The target is large ribosomal subunit protein uL29 from Crocosphaera subtropica.

Target sequence: MALPKIEEVRQLSDEELAEEIIATKRELFDLRFQQATRQLENTHEFKHTRHRMAQLLTIERERQLNINQSSSTSAEEA

Starting antibody Fv, numbered sequentially along each chain: VH: QVQLQQSGPRLVRPSQTLSLTCAISGDSVSNPGYYWSWIRQSPSRGLEWLGRTIYNGNWRNDYAVSVKSRITVNPDTSRNQFTLQLNSVTPEDTALYYCARIDGGYYQAPFAYWGQGTLVTVSS VL: QSALTQPASVSGSPGQSITISCTGTSSDIGLYDEVTWYQQHPDKAPKVLLYYVDSRASGVSSRFSGSKSGNTASLTISGLQAEDQADYHCSSRGLALQLVFGGGTKLTVL

Predicted complex (target, then binder):
């Protein structure tokens, strides 16, 4: 079973990315609750969901850096 | 052994509310980690997920975008069941309705337990 | 969100192998490994065959196998038997906790 590729995350729009970050946070909370109540015996799904969250946050940060870098470049040219 | 038993009307008039009930035996609707779901099937659209409820310390619902404005899924812990309410129905809501337990994808195959199905016709 | 695309029908002879495709997008099949395959005989509820792309449900024959490449998942049935004649559905996780299904494939065993 392959982990999600970051390239698929890059194809999300800004709105889709933001919404999926919220959804993945909800899913992680469900998994933590299930783990704490001993309803979750296989941690494989927890690892996959944390990996997906990390990829989403990486793309979010890249987009924020792109905006900051574009603003800095424009200011340097002025 | 988990079993899901459906009940509800087979004929609903346009603009009315479709209400179906799924009674659970062999499990509890409040057990964490299970999505208690409604799915429908029609010849023109095939299988279509409608929504679900889950207990994770609080109750949460997720609904399909296509019906989000008209749907409510309600758990009932005292009767160990969950219900579907679909408001403002039209003939396009005519379908075979199933309830199902989806494991949260964490323990066992999802959709291992289905109700028997209820064919609902929306007609004048 | 986006519907998954399956062929409307597939046919094969007993003993052959057949493959049923399920094509989505980078925001469902491409993004998640949460593809499930169902078998449905007439007048019965769907039964899970495979989940997480390639995991067989309890009691499912090893003749059923699954795979995924890019935005396409595949169900392969080897050693085709008459009782395999049924409808086959795929589903995938979508964005924002959605669940999407394919349109279904009727398998005919000739």
């Amino acid at each position: 079973m392959a982990l999600p590729k970051i390239e698929e995350v890059r194809q999300l729009s800004d709105e889709e990315l933001a919404e999926e970050i919220i959804a993945t946070k909800r899913e992680l909370f469900d998994l933590r609750f299930q783990q704490a109540t001993r309803q979750l015996e296989n941690t494989h799904e927890f690892k996959h969901t944390r990996h997906r969250m990390a990829q989403l946050l990486t793309i979010e940060r890249e987009r924020q850096l792109n905006i900051n870098q574009s603003s800095s470049t424009s200011a340097e040219e002025a | 052994q988990v079993q899901l038993q459906q009940s509800g009307p087979r004929l609903v008039r346009p603009s009315q509310t479709l209400s179906l009930t799924c009674a659970i035996s062999g499990d509890s609707v409040s057990n964490p980690g299970y999505y208690w779901s409604w799915i429908r099937q029609s010849p023109s659209r095939g299988l279509e997920w409608l929504g679900r409820t889950i207990y994770n310390g609080n109750w949460r619902n997720d609904y399909a975008v296509s019906v989000k404005s008209r749907i409510t899924v309600n758990p009932d812990t005292s009767r160990n069941q969950f219900t579907l309410q679909l408001n403002s129905v039209t003939p396009e809501d005519t379908a075979l309705y199933y309830c199902a337990r989806i494991d949260g994808g964490y323990y066992q195959a999802p959709f291992a337990y289905w109700g028997q199905g209820t064919l609902v016709t929306v007609s004048s | 969100q986006s519907a998954l695309t399956q062929p409307a029908s597939v046919s094969g002879s007993p003993g052959q192998s057949i493959t049923i495709s399920c094509t989505g997008t980078s925001s469902d099949i491409g993004l998640y490994d949460e593809v499930t395959w169902y078998q449905q005989h007439p007048d019965k509820a769907p039964k899970v065959l495979l989940y997480y792309v390639d995991s067989r449900a309890s009691g499912v024959s090893s003749r059923f196998s699954g795979s995924k490449s890019g935005n396409t998942a595949s169900l392969t049935i080897s050693g085709l038997q008459a009782e395999d004649q049924a409808d086959y559905h795929c589903s995938s996780r979508g964005l924002a906790l959605q669940l999407v299904f394919g349109g279904g494939t009727k398998l005919t065993v000739l």

All structures and binding effects here are computed predictions, not laboratory measurements.

## Trial 1: Two tyrosines and an aspartate

The mutations are heavy-chain Y55->L and Y106->S, plus light-chain D33->N. Beforehand, Y55 has no stable contact, Y106 rests against target E45, and D33 touches target M1 and hydrogen-bonds to the A2 backbone.

Given these mutations, the binder is predicted to bind no differently, so the starting design remains the current lead. N33 keeps the bond to target A2, and S106 bonds to target E45 through its backbone, perhaps offsetting the lost ring contact.

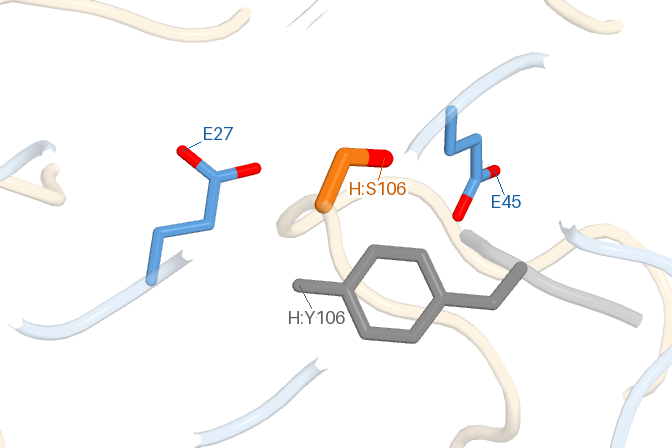
Heavy-chain Y106->S near target E27 and E45, with the old binder overlaid on the new pose, the old side chain gray, the new one orange and target residues blue. Each close-up shows one of several predicted models, with close polar atoms joined by dashes; the text follows the consensus of the predictions, so the two can differ.

## Trial 2: Three charge changes

This trial combines heavy-chain R60->N and G104->E with light-chain E34->Y. R60 touches target R26 and forms a salt bridge with target D30, G104 has no regular partner, and E34 sits near the similarly charged target E27.

The predicted verdict is improved binding, and this becomes the current lead. Y34 lies against target E45, N60 still touches target R26 but gives up the salt bridge, and E104 finds no lasting contact. Less charge repulsion may help, though no mutation is tested alone.

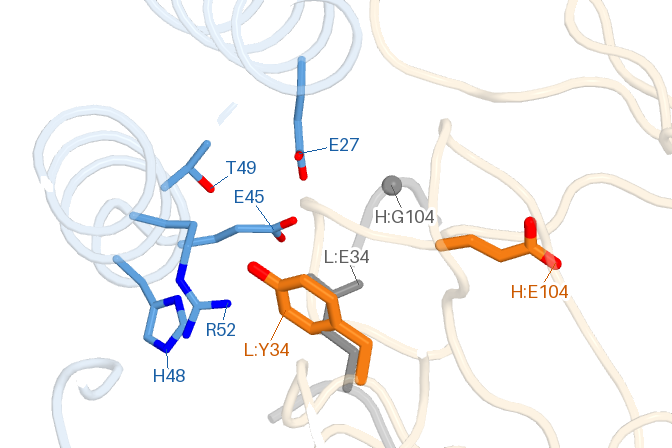
Light-chain E34->Y and heavy-chain G104->E, with target E27, E45, H48 and R52.

## Trial 3: Glutamate in CDR-H3

Heavy-chain Y106->E comes with light-chain S55->T. In the current lead, Y106 leans on target E27, while S55 has no consistent contact.

The pair weakens predicted binding and is dropped. T55 remains unengaged, while heavy-chain E106 lands near target E41 and heavy-chain E104 near target E27. A second acid in this loop probably suits the acidic surface poorly.

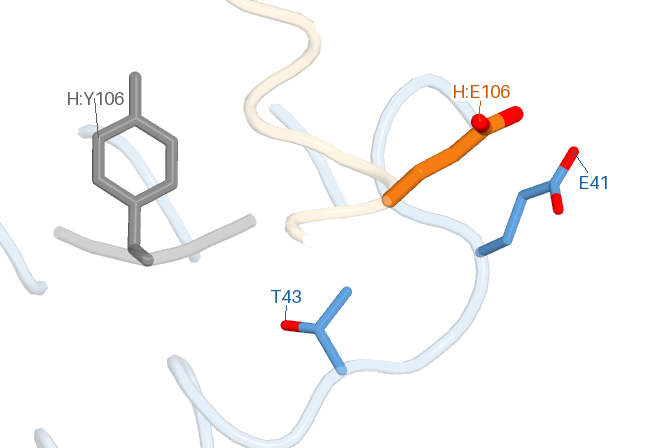
Heavy-chain Y106->E near target E41 and T43, with the old binder overlaid on the new pose.

## Trial 4: Two arginines and a threonine

Next come heavy-chain P32->T and G105->R, with light-chain G30->R. P32 contacts target F33, and the glycines graze target E45 and E8, respectively.

Introducing them leaves predicted affinity about unchanged, so none is kept. R105 forms a salt bridge with target E41, T32 touches target F33 and Q39, and R30 meets target E8. However, the pose shifts and heavy-chain Y35 and N56 lose their hydrogen bonds to target D30, which may cancel the gains.

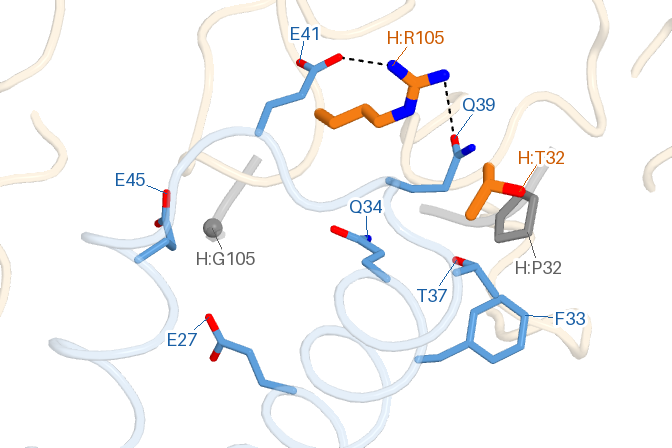
Heavy-chain P32->T and G105->R, with target F33, Q39, E41 and E45.

## Trial 5: Amides in the light chain

The mutations are light-chain L31->Q, Y34->N and L95->N. L31 sits against target E8 and V9, and its backbone bonds to target R52. Y34 touches target E45, and L95 covers target L12, E16 and E20.

This is predicted to be a far poorer binder than the current lead and is discarded. It cannot be placed reliably on the target, so its contacts are unknown. Losing so much nonpolar surface at once is a plausible cause.

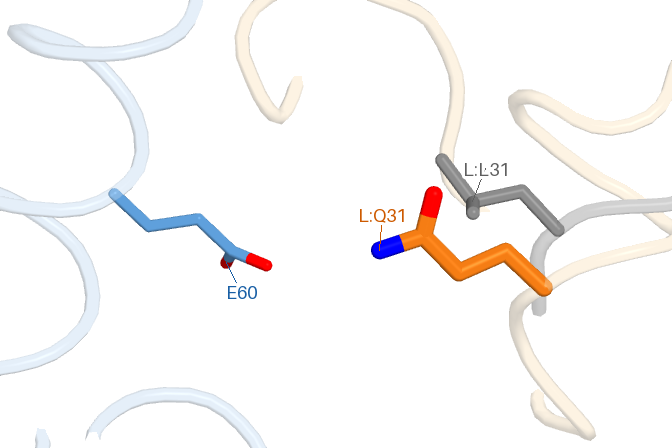
Light-chain L31->Q and target E60, with the old binder overlaid on the new pose.

## Trial 6: Around target F33

Here the mutations are heavy-chain P32->Q, Y55->L and N56->V. All three original residues meet target F33, Y55 only faintly. N56 also touches target F29 and hydrogen-bonds to target D30.

The variant shows no predicted gain or loss and is set aside. Q32 and L55 contact the target much as before, and V56 fits against target F29, D30 and F33. Nonpolar contact may make up for the missing hydrogen bond.

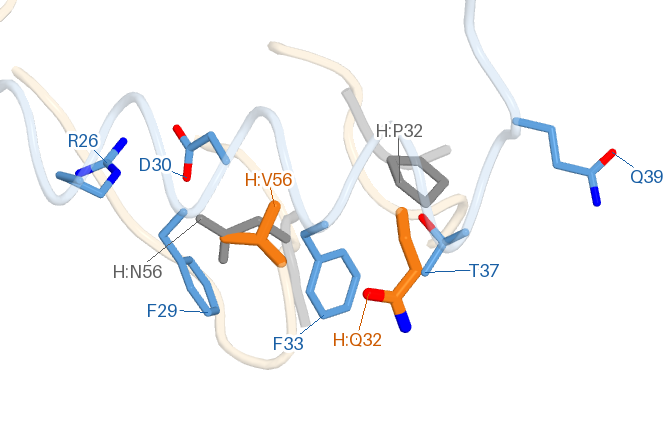
Heavy-chain N56->V and P32->Q, with target F29, D30 and F33.

## Trial 7: A tyrosine in, a tyrosine out

Heavy-chain I54->Y is paired with the light-chain reversion Y34->E. I54 only skims target D30 and Q34, while Y34 contacts target E45.

With this pair, the binder is expected to bind about as well, and the current lead stands. The pose shifts, Y54 hydrogen-bonds to target R26 and D30, and E34 is again near target E27. The new bonds and renewed repulsion may balance.

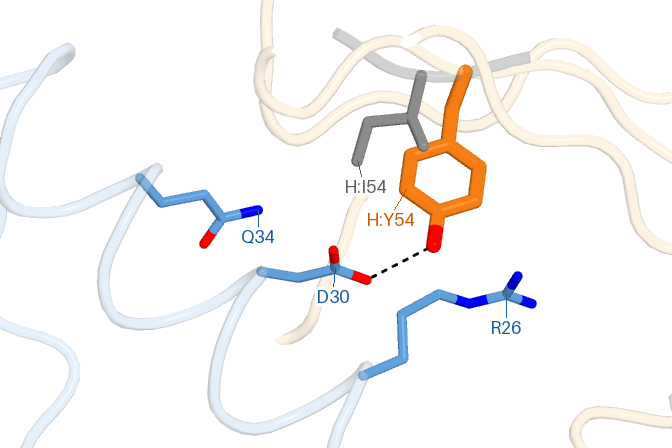
Heavy-chain I54->Y, with target R26, D30 and Q34.

## Trial 8: Small polar side chains

This trial makes heavy-chain G33->S and I54->N. Both original residues brush target Q34, and I54 also brushes target D30.

The computed verdict is improved binding, so both mutations enter the current lead. S33 hydrogen-bonds to the backbone and side chain of target Q39, and N54 bonds to target D30. Turning marginal contacts into hydrogen bonds plausibly suits this polar patch, though the two contributions cannot be separated here.

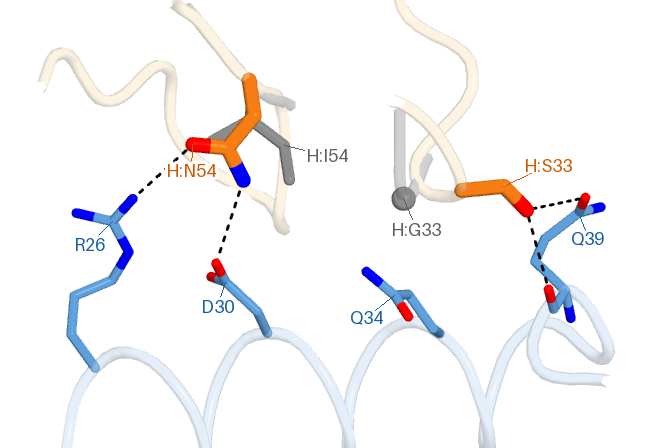
Heavy-chain G33->S and I54->N, with target R26, D30, Q34 and Q39.

## Trial 9: Light-chain aromatics

The mutations are light-chain D33->Y, D54->Y and A96->F. D33 touches target M1, D54 has no stable partner, and the A96 backbone bonds to target E20.

They have essentially no effect on predicted binding and are not kept. The tyrosines reach the target's N-terminus, and F96 spreads across target E16, E19 and E20. Losses elsewhere, including light-chain Y32's packing against target E20, may offset the added surface.

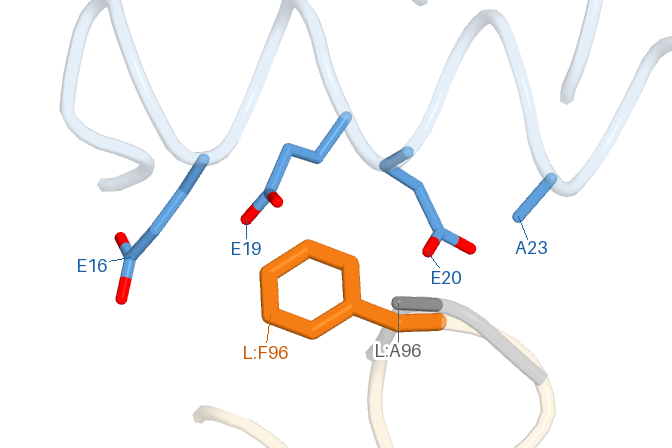
Light-chain A96->F, with target E16, E19, E20 and A23.

## Trial 10: Two prolines and a glycine

The heavy-chain reversion S33->G comes with heavy-chain I102->P and light-chain A57->P. S33 hydrogen-bonds to target Q39, while the other two make no sustained contact.

Introducing them slightly increases predicted affinity, making this the current lead. G33 gives up the bonds to target Q39, and neither proline engages the target. However, heavy-chain G105 and Y107 gain hydrogen bonds to target Q34 and R26, respectively. P102 might favor a useful CDR-H3 shape, but that is an inference.

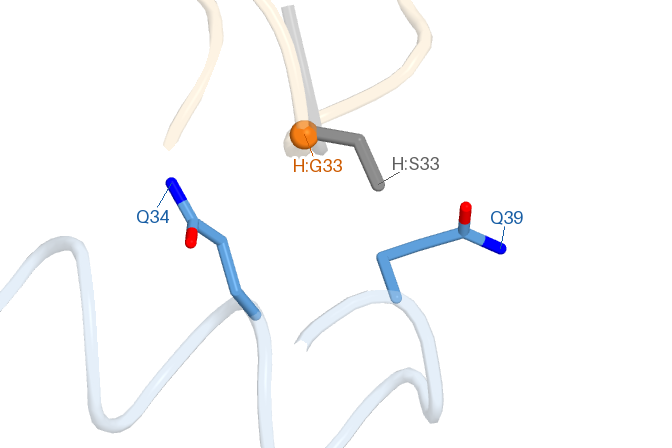
Heavy-chain S33->G, with target Q34 and Q39.

## Trial 11: Exchanging rings and leucines

Heavy-chain Y55->L joins light-chain L97->F. Y55 now rests on target F33, and L97 lies along target A23, R26 and E27.

The result is predicted to be on par with the current lead, which stays. L55 only grazes target F33, and F97 reaches the same residues as the leucine, suggesting that extra bulk adds little there.

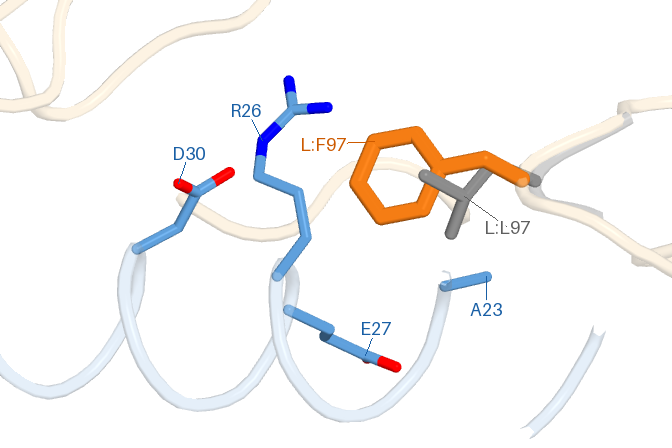
Light-chain L97->F, with target A23, R26, E27 and D30.

## Trial 12: Two aromatics and a glutamate

This trial combines heavy-chain N60->F and A109->W with light-chain Y34->E. N60 touches target R26, A109 has no regular contact, and Y34 now packs against and hydrogen-bonds to target E45 and H48.

The variant neither gains nor loses predicted binding and is left behind. F60 still meets target R26, while W109 and E34 lack stable partners. New contacts from heavy-chain Y107 to target E27 and L31 may compensate for the lost tyrosine.

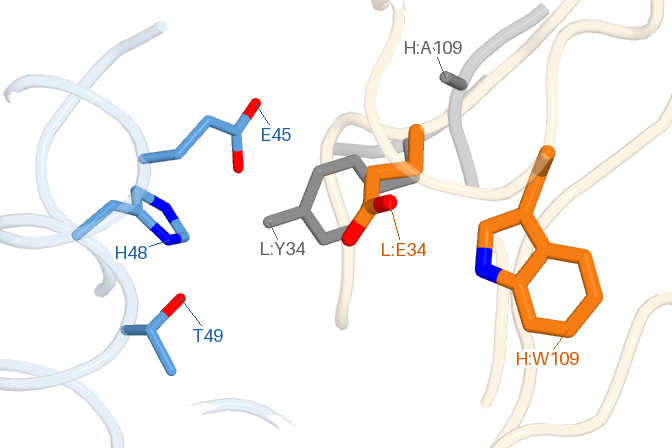
Light-chain Y34->E and heavy-chain A109->W, with target E45, H48 and T49.

## Trial 13: Heavy-chain positions 56 and 60

The mutations are heavy-chain N56->L and N60->R. N56 nestles against target F29, D30 and F33, hydrogen-bonding to the aspartate, and N60 touches target R26.

Given these, the binder is expected to bind slightly worse, so neither is kept. L56 loses the hydrogen bond and the contact with target F29. R60 regains its salt bridge to target D30, but repulsion from nearby target R26 may erode that benefit.

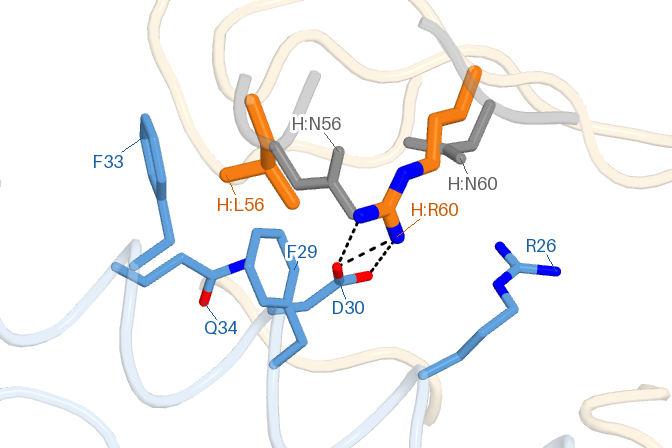
Heavy-chain N56->L and N60->R, with target R26, F29, D30 and F33.

## Trial 14: Heavy-chain positions 54 and 60

Heavy-chain N60->R now accompanies heavy-chain N54->L. N54 hydrogen-bonds to target R26 and D30, and N60 leans on that same arginine.

The modelled verdict is unchanged binding, and the current lead holds. L54 touches target D30 without hydrogen bonds, and R60 again sits between attraction to target D30 and repulsion from target R26. This hints that N56->L contributes to the dip in trial 13.

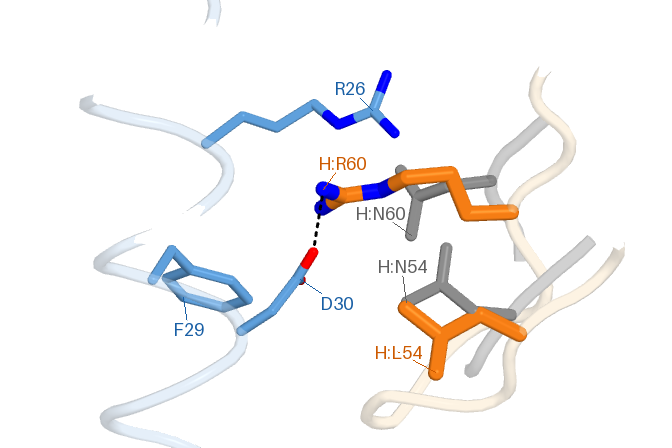
Heavy-chain N60->R and N54->L, with target R26, F29 and D30.

## Trial 15: Reducing polarity

Heavy-chain N56->L and E104->Q come with light-chain Y32->F. The original residues hydrogen-bond to target D30, N42 and E20, respectively. N56 also touches target F29 and F33, and Y32 touches target R52.

The combination weakens predicted binding and is dropped. All of those hydrogen bonds disappear, although L56 stays against target D30 and F33, and F32 against target E20. The lost polar contacts are a likely cause, but no single mutation can be blamed.

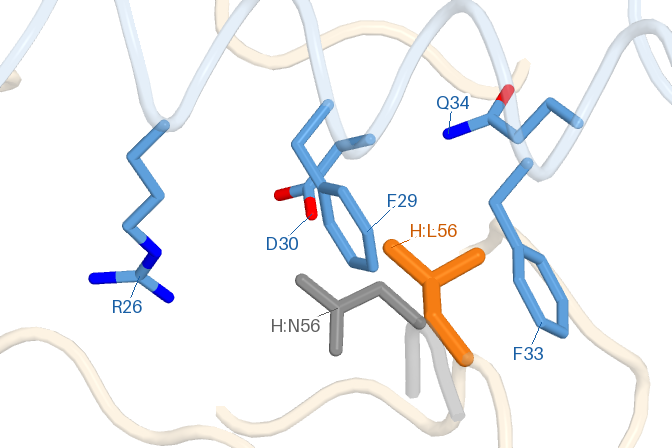
Heavy-chain N56->L, with target F29, D30, F33 and Q34.

## Trial 16: Glycine and tryptophan

The mutations are heavy-chain P32->G and Y106->W. P32 contacts target F33 and Q39, and its backbone bonds to target Q34. Y106 rests on target E45.

Introducing them leaves expected affinity about the same, and they are not carried forward. The G32 backbone bonds to target Q34 and Q39, and W106 keeps the contact with target E45. Either ring appears adequate there.

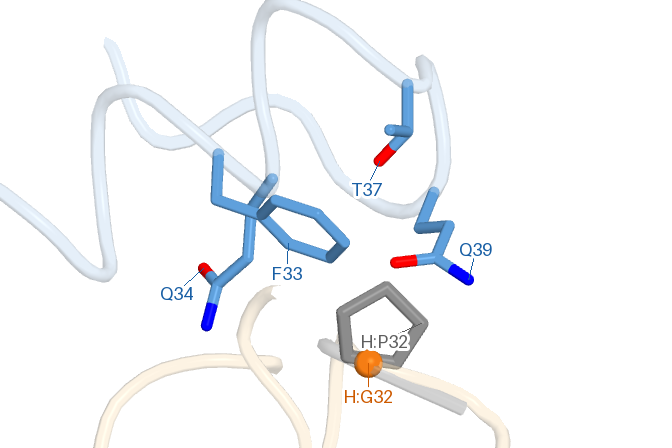
Heavy-chain P32->G, with target F33, Q34, T37 and Q39.

## Trial 17: CDR-H2 aromatics and an aspartate

Heavy-chain N56->W and G57->Y join light-chain Y34->D. N56 engages target F29, D30 and F33, G57 skims target F33, and Y34 bonds to target E45 and H48.

This is predicted to be a far poorer binder than the current lead and is discarded. W56 retains most of the old contacts, Y57 finds no stable partner, and D34 forms a salt bridge with target R52 while sitting near target E45. Charge repulsion or crowding in CDR-H2 could contribute, but the contacts do not clearly explain so large a loss.

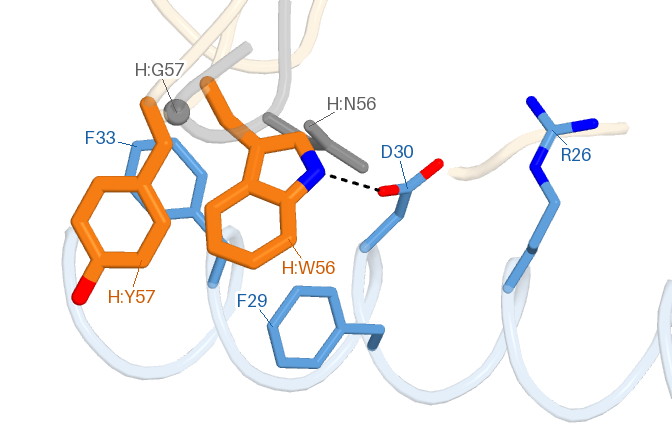
Heavy-chain N56->W and G57->Y, with target R26, F29, D30 and F33.

## The resulting design

The best design comes from trial 10 and is predicted to bind far better than the start, with a confidently modelled interface. It carries heavy-chain I54->N, R60->N, I102->P and G104->E, plus light-chain E34->Y and A57->P.

Final sequence: VH: QVQLQQSGPRLVRPSQTLSLTCAISGDSVSNPGYYWSWIRQSPSRGLEWLGRTNYNGNWNNDYAVSVKSRITVNPDTSRNQFTLQLNSVTPEDTALYYCARPDEGYYQAPFAYWGQGTLVTVSS VL: QSALTQPASVSGSPGQSITISCTGTSSDIGLYDYVTWYQQHPDKAPKVLLYYVDSRPSGVSSRFSGSKSGNTASLTISGLQAEDQADYHCSSRGLALQLVFGGGTKLTVL

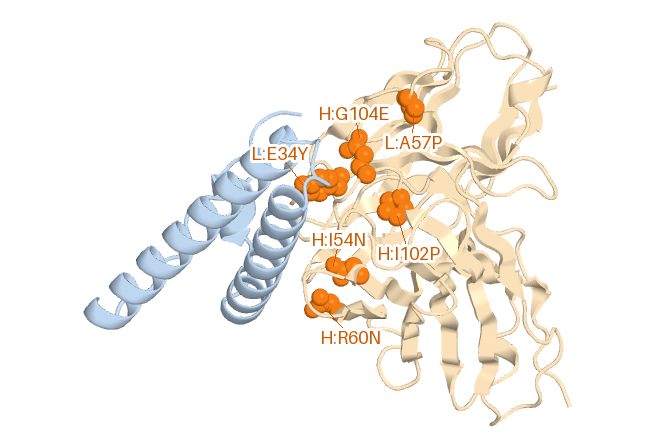
The whole final complex, with the target pale blue, the binder pale orange and side chains that differ from the start as orange spheres.

## What the predictions favor

On the heavy chain, the predictions favor neutral hydrogen-bonding side chains around target R26 and D30, supplied by Y35, N54, N56 and Y107. Heavy-chain D62 adds a salt bridge to target R26. There is some latitude: heavy-chain position 54 tolerates leucine and position 56 valine in the combinations tried, and position 106 accepts tyrosine, tryptophan or serine.

On the light chain, they favor nonpolar packing along the target's helices at 31, 95 and 97. Light-chain Y32 offers a hydroxyl to target E20, and light-chain R93 pairs with target E20 and E27. Tyrosine at light-chain 34 suits target E45 and H48, although two variants with glutamate there hold level.

The changes to avoid, all inferred from combined mutations, are glutamate at heavy-chain 106, leucine at heavy-chain 56, and amides at light-chain 31, 34 and 95 together. The predictions also disfavor removing several hydrogen bonds across both chains at once, and pairing bulky rings at heavy-chain 56 and 57 with aspartate at light-chain 34.